Designing a nanobody against a Bacteroides Sel1 repeat protein

The target is a Sel1 repeat protein from Bacteroides, possibly a single domain of it: MKRSVLFFLFSFFLLCGYSQNKSTEKILAKAREGNAKAQYRIGWYYGNGAKGFVRDELKAIEWLEKSAENNYRPAQYYLGWFYFYGHGVKKDVNKAIYWYEKAANQGCKESKKMLKVCQLYPYK

The starting binder is a nanobody, numbered sequentially like the target: DVQLVESGGGLVQPGGSLRLSCAASGDTFSKIELGWYRQAPGKQRELVATISTSGETEYADSVKGRFTISRDNAKNTVYLQMNSLRPEDTAVYYCNAILEDDEDLLFNYWGQGTLVTVSS

Backbone model:
Amino acid sequence: MKRSVLFFLFSFFLLCGYSQNKSTEKILAKAREGNAKAQYRIGWYYGNGAKGFVRDELKAIEWLEKSAENNYRPAQYYLGWFYFYGHGVKKDVNKAIYWYEKAANQGCKESKKMLKVCQLYPYK
Amino acid sequence: DVQLVESGGGLVQPGGSLRLSCAASGDTFSKIELGWYRQAPGKQRELVATISTSGETEYADSVKGRFTISRDNAKNTVYLQMNSLRPEDTAVYYCNAILEDDEDLLFNYWGQGTLVTVSS
């Protein structure tokens, strides 16, 4: 039965020594279904070690990229932030500008501020 | 900005009880999701309990039935009632706040922690 296999995989993850609450399980399910806001939240939880997630900047970027590619403004801001500071990836101001511009074009105030900061760091 | 200050930690015998408090500063208490985390020596910080802005609670399996999280928005305070304490509950307990602003950006805030020791 397909349910038996899914139950094993879910139980295996719980045996790896961390727990998630039911609200984050619902968000993760929505994120796997392609919901851009849910993908952003999961990425943020990984980046911050929040809501029972073990901090993992590589997983954070993976989820934020999915959300940002779906045009979710907050994810575009945080993805720019990861590249600007080099958290979990090599610092890349050009990629930071790319994502900050997308967020700023959607009205993100923090991205507009960061674009001004990026003017102080000449590019490759 | 949100500042969080925990209190109520201390030494308690197994089977005993403690109540932790976390006072939050700032204008946004009603807009923040609050939580308690703990970190035992040599271990990773782990989630204990959360309470949403609407009062929905969630608990780690290891504390269900023993611990209760609550919030008092009038006092800008979150509580953790800890009953039936065990030696494995010994840890530094941290208050956590997650704020979602008007642009859907999330911000994470931590207190400095309060030590709970469960020992005979």
């Amino acid at each position: 039965m397909k349910r038996s296999v899914l139950f094993f995989l879910f139980s295996f993850f719980l045996l790896c020594g961390y727990s998630q609450n039911k609200s984050t399980e619902k968000i993760l399910a929505k994120a796997r279904e392609g919901n851009a806001k849910a993908q952003y939240r999961i990425g943020w939880y990984y980046g911050n070690g929040a809501k029972g997630f073990v901090r993992d900047e590589l997983k954070a970027i993976e989820w934020l990229e999915k959300s940002a590619e779906n045009n979710y403004r907050p994810a575009q801001y945080y993805l720019g932030w990861f590249y600007f500071y080099g958290h979990g990836v090599k610092k890349d101001v050009n990629k930071a500008i790319y994502w900050y511009e997308k967020a700023a074009n959607q009205g993100c105030k923090e991205s507009k501020k960061m674009l001004k900061v990026c003017q102080l760091y000449p590019y490759k | 900005d949100v500042q969080l200050v925990e209190s109520g930690g201390g030494l308690v015998q197994p089977g005993g009880s403690l109540r932790l408090s976390c006072a939050a500063s700032g204008d946004t208490f009603s807009k923040i999701e609050l939580g308690w985390y703990r970190q035992a020596p040599g271990k990773q910080r782990e989630l204990v309990a959360t309470i949403s802005t609407s009062g929905e609670t969630e608990y780690a399996d290891s504390v269900k039935g023993r611990f209760t999280i609550s919030r008092d928005n009038a006092k800008n305070t979150v509580y953790l009632q800890m009953n039936s304490l065990r030696p494995e509950d010994t840890a530094v307990y941290y208050c956590n706040a997650i704020l979602e602003d008007d642009e859907d950006l999330l911000f994470n805030y931590w207190g400095q922690g309060t030590l709970v020791t469960v020992s005979s």

Every structure and outcome here is computed rather than measured.

1. Does replacing E with Q at position 103 make a better or a worse binder? A better one, by prediction. In the binder's CDR3 loop, E103 lies against the target's K109 and hydrogen-bonds through its backbone to the target's R73. Q103 keeps these contacts and adds a hydrogen bond to the backbone of K109, plausibly because an amide can donate where a carboxylate cannot. This design becomes the parent, the best so far, on which the next step builds.

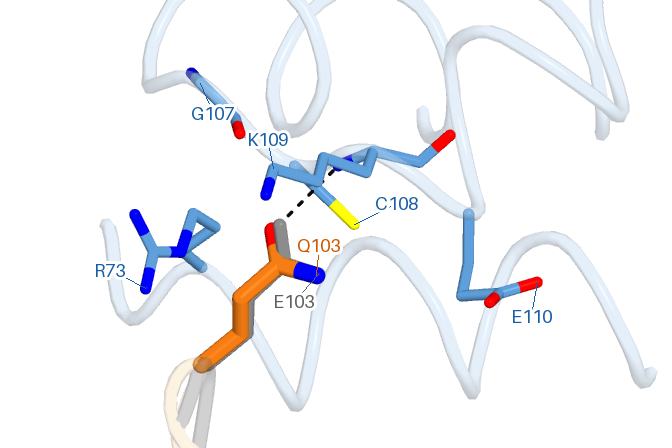
E to Q at position 103 beside target R73, K109 and E110, with the old side chain gray, the new one orange and the target's residues blue. Only one of the repeated predictions is pictured each time, with dashes for its possible hydrogen bonds; some don't hold up in repeat predictions, and the text doesn't count them.

2. Do F to K at position 107 and N to L at position 108 together hurt binding? No, they are predicted to help. CDR3 position 107 only grazes the target's W44 before and after. L108 rests on the target's W44 and N48 as the asparagine does, but offers the aromatic ring a nonpolar surface. Nearby, binder D104 gains a salt bridge with target R73. Neither replacement can take the credit alone, and both carry forward.

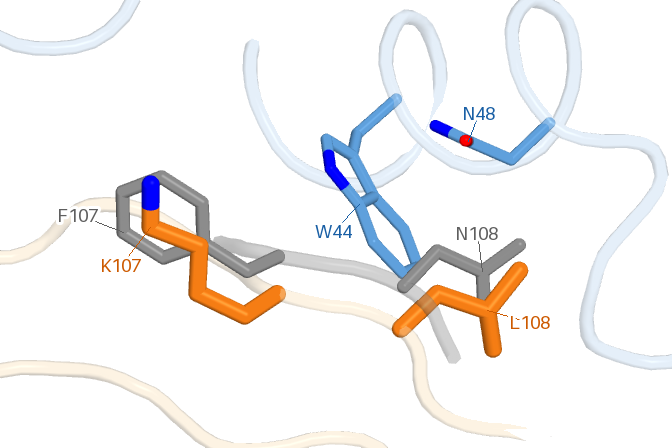
F to K at position 107 and N to L at position 108, with target W44 and N48.

3. With L to F at position 106, how would the binder fare against the parent? Likely far worse. L106, in CDR3, nestles against the target's Y40, R41 and W44, and its backbone hydrogen-bonds to Y40 and W44. Phenylalanine touches the same residues, but the backbone bond to W44 gives way to one with target Y78, and binder E100 loses its salt bridge to R41. The ring may fit only by shifting the loop. L106 stays.

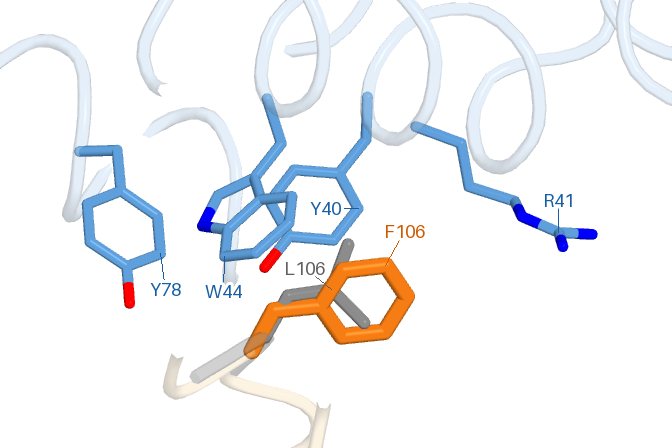
L to F at position 106, with target Y40, R41, W44 and Y78.

4. Is the binder better or worse for Q to R at position 103? Worse, in the prediction. Arginine keeps the backbone bond to target R73 and forms a salt bridge with target E110, but gives up contact with K109. Binder D104 also loses its bridge to R73, and binder L105 leaves the target's Y77. The new charge pair apparently does not repay these losses, so Q103 remains.

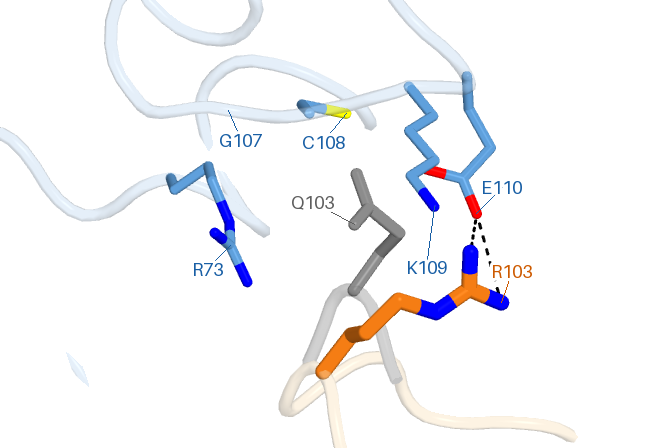
Q to R at position 103, with target R73, K109 and E110.

5. Does binding suffer from I to L at position 32? No, it is predicted to improve. Neither side chain at this CDR1 position keeps up any contact with the target, so the contacts do not explain the gain. The parent now carries L32.

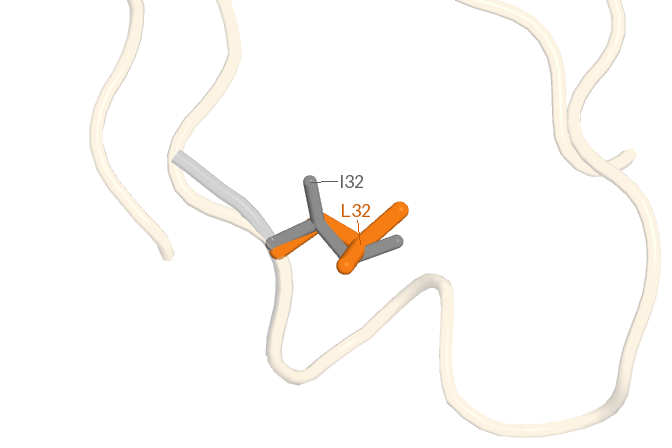
I to L at position 32, with no target residue close enough to be drawn.

6. How would a binder with D to V at position 104 and K to L at position 107 compare with the parent? It is expected to do far worse, and no reliable bound arrangement emerges. Valine cannot supply the charge that pairs D104 with the target's R73, whereas K107 merely brushes the target's W44. The lost charge is a reasonable suspect, but the replacements are not tested apart. Both are dropped.

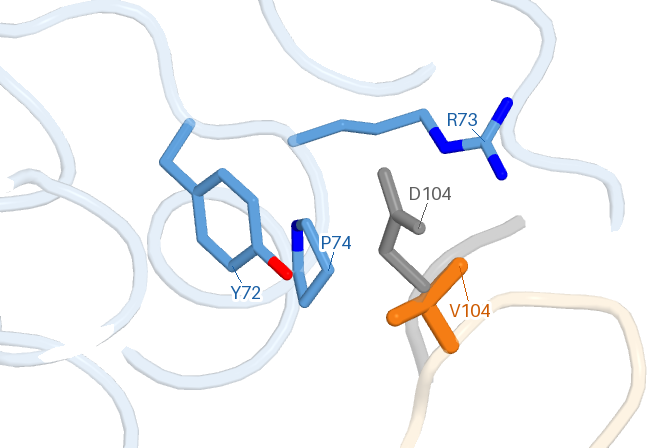
D to V at position 104, with target Y72, R73 and P74.

7. Does L to V at position 106 give a stronger or a weaker binder? A much weaker one, as modelled, with no dependable placement on the target. Valine is shorter and branches next to the backbone, so it may fail to fill the space among the target's Y40, R41 and W44. Taken with step 3, this suggests that the site needs leucine's shape as well as its nonpolar character. The parent is unchanged.

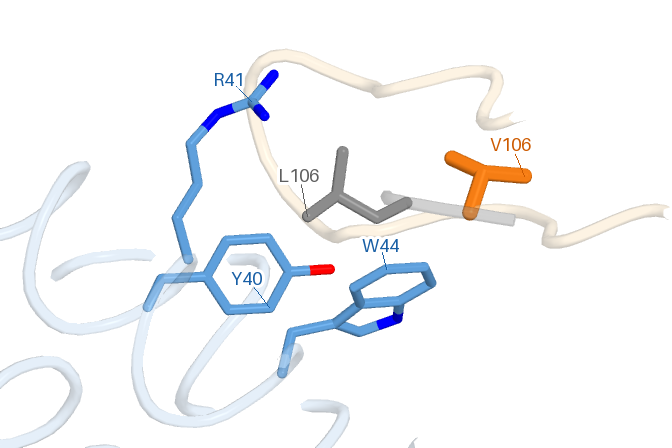
L to V at position 106, laid onto the parent's pose, with target Y40, R41 and W44.

8. Is Q to Y at position 103 harmful to binding? Yes, predicted binding suffers. Tyrosine keeps the backbone bond to target R73 and leans on that residue, abandoning K109, while the salt bridge from binder D104 to R73 disappears. Like arginine, this larger side chain seems to disturb its neighbour while losing glutamine's hold on K109. Q103 is kept.

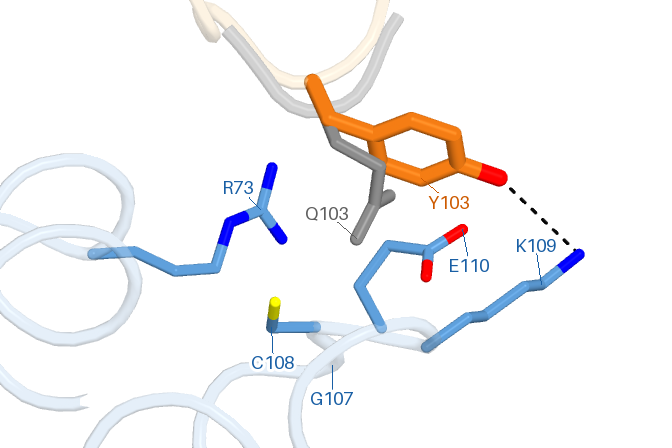
Q to Y at position 103, with target R73, K109 and E110.

9. Where would E to Y at position 100 leave the binder? Probably far behind the parent, and its position on the target becomes uncertain. E100, in CDR3, forms salt bridges with K37 and R41 on a target helix. Tyrosine is bulkier and uncharged, and presumably cannot satisfy this positive patch. The replacement is discarded.

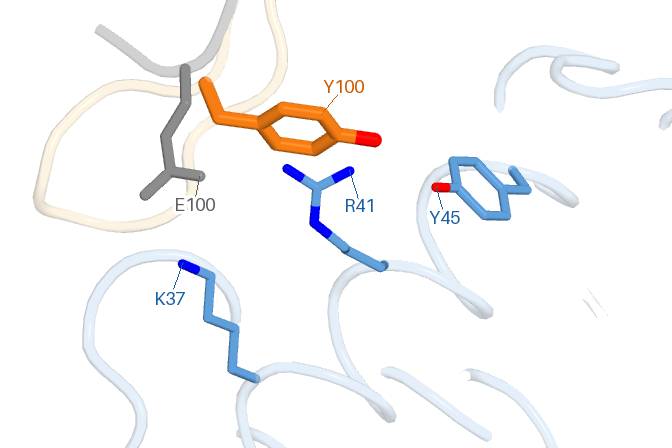
E to Y at position 100, laid onto the parent's pose, with target K37, R41 and Y45.

10. Do I to E at position 98 and L to F at position 105 make a better or a worse binder? A far worse one, by prediction. In CDR3, I98 lies against the target's W44 and K51; glutamate still touches W44 and forms salt bridges with the target's R41 and K51. F105 keeps leucine's contacts with target P74 and Y77 but trades E110 for C108. Meanwhile, binder E33 loses its bridge to R41, and binder Q103 lets go of K109. E98 may compete with E33, or the ring may displace the loop, but this step cannot separate the causes. Neither replacement is retained.

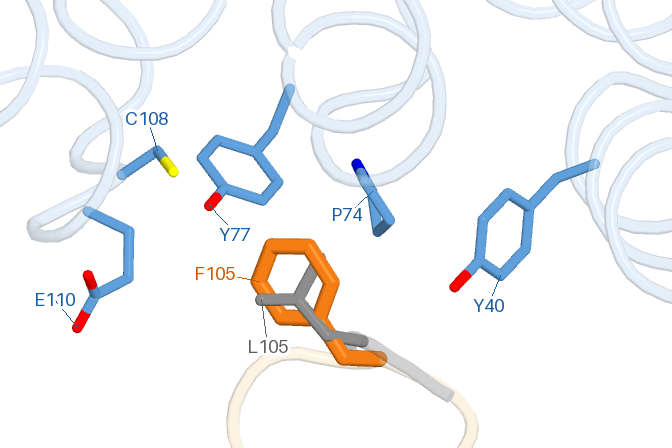
L to F at position 105, with target P74, Y77, C108 and E110.

11. Does L to F at position 108 hurt binding? Yes, it is computed to weaken it. Phenylalanine keeps leucine's contacts with target W44 and N48 and also reaches target A50. The contacts show no loss to explain the result, though the rigid ring may fit less comfortably. L108 stays.

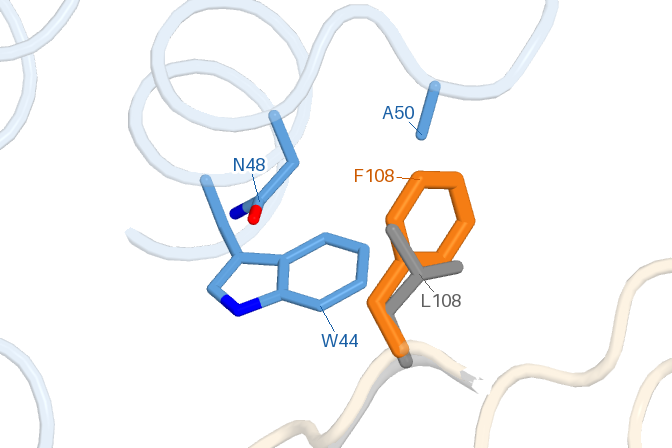
L to F at position 108, with target W44, N48 and A50.

12. Were the binder to carry L to A at position 108, how would it fare? Likely worse than the parent. Alanine still touches the target's W44 but no longer reaches N48. With both a larger and a smaller side chain doing worse, leucine's intermediate size seems to suit this surface, and it remains.

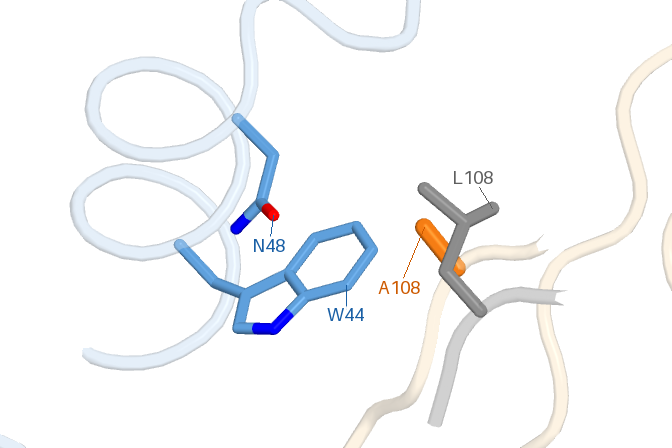
L to A at position 108, with target W44 and N48.

13. Is the binder better or worse with D to W at position 104 and L to V at position 108? Far worse, in the prediction. Tryptophan lies against the target's R73 and P74 in place of the salt bridge to R73, and neighbouring binder Q103 loses its contacts with R73 and K109. V108 still meets target W44 and N48. The disruption clusters around position 104, though valine may share the blame. The parent keeps D104 and L108.

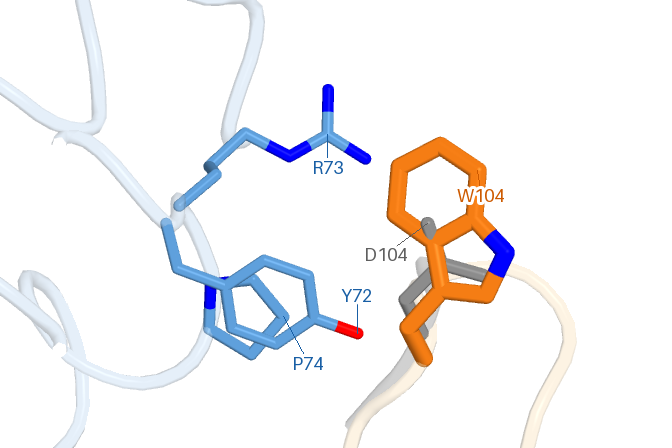
D to W at position 104, with target Y72, R73 and P74.

14. Does E to T at position 100 cost any binding? Yes, the predicted loss is large, and no trustworthy complex emerges. Threonine is short and neutral, so it cannot reproduce glutamate's salt bridges to the target's K37 and R41. Since small threonine and bulky tyrosine fare alike, the missing negative charge is the likeliest common cause. E100 is kept.

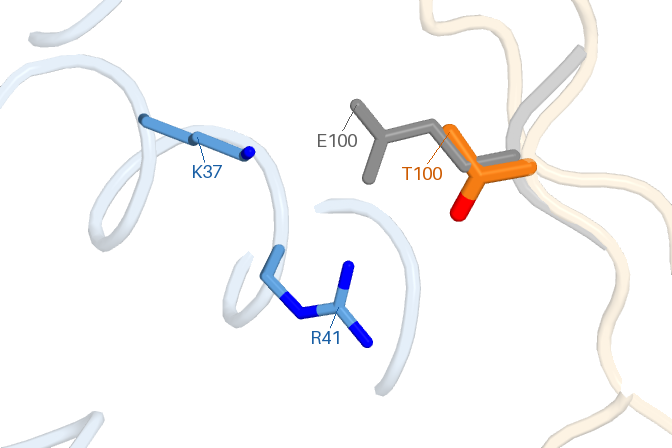
E to T at position 100, with target K37 and R41.

15. How would the binder fare with L to I at position 105? Likely on par with the parent. Isoleucine keeps the contacts with target Y77 and E110 and loses the one with P74, which suggests some tolerance for a nonpolar side chain of the same size. With no clear gain, L105 stays.

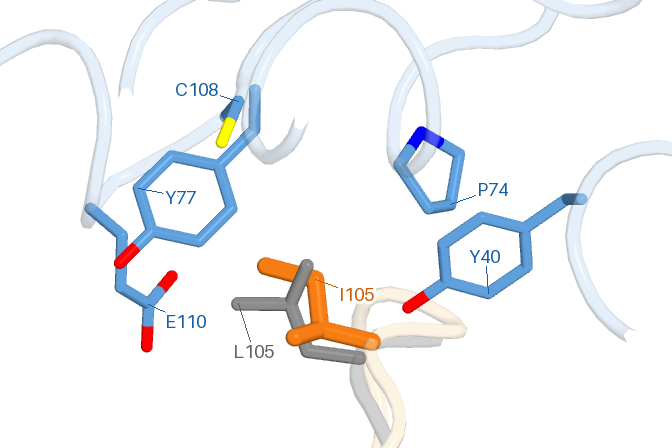
L to I at position 105, with target P74, Y77 and E110.

The best design overall is the one from step 5. It combines I to L at position 32, E to Q at position 103, F to K at position 107 and N to L at position 108. Its interface is modelled with confidence, and it is predicted to bind far better than the starting nanobody.

Its sequence is: DVQLVESGGGLVQPGGSLRLSCAASGDTFSKLELGWYRQAPGKQRELVATISTSGETEYADSVKGRFTISRDNAKNTVYLQMNSLRPEDTAVYYCNAILEDDQDLLKLYWGQGTLVTVSS

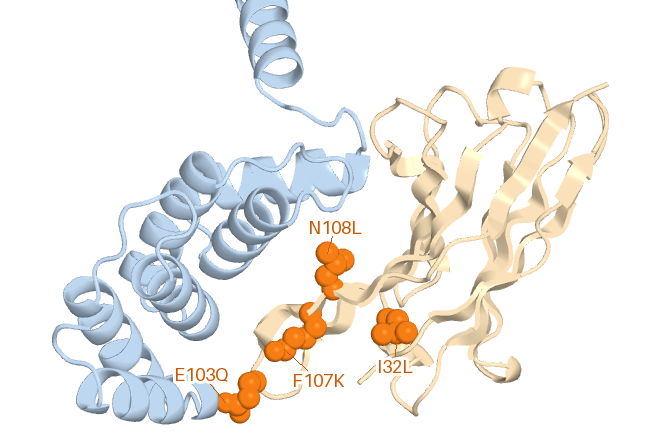
The whole final complex, with the target pale blue, the binder pale orange and the side chains that differ from the start as orange spheres.

What does this target want from a binder? The predictions favor a CDR3 that sets acidic side chains against the target's basic ones and medium-sized nonpolar side chains against its aromatic rings. Binder E100, facing K37 and R41, and binder L106, among Y40, R41 and W44, look especially demanding. Position 108 does best with leucine against W44 and N48, position 105 accepts leucine or isoleucine against Y77, and position 103 prefers glutamine, whose amide can bond to the backbone of K109. D104 facing R73 and I98 against W44 and K51 also seem worth keeping, although each is replaced only alongside another residue.

Outside CDR3, the modelled interface uses binder E33 against target R41 and K51, binder Y37 and L47 against the target's K51 and G52 loop, and binder E58 against target N21 and S23. None of these binder positions is varied. L32 is favored without a steady contact of its own.

The predictions argue against neutral residues at position 100, larger side chains at position 103, and either enlarging or shrinking the leucines at positions 106 and 108. They also caution against chasing a new salt bridge at the expense of contacts already in place.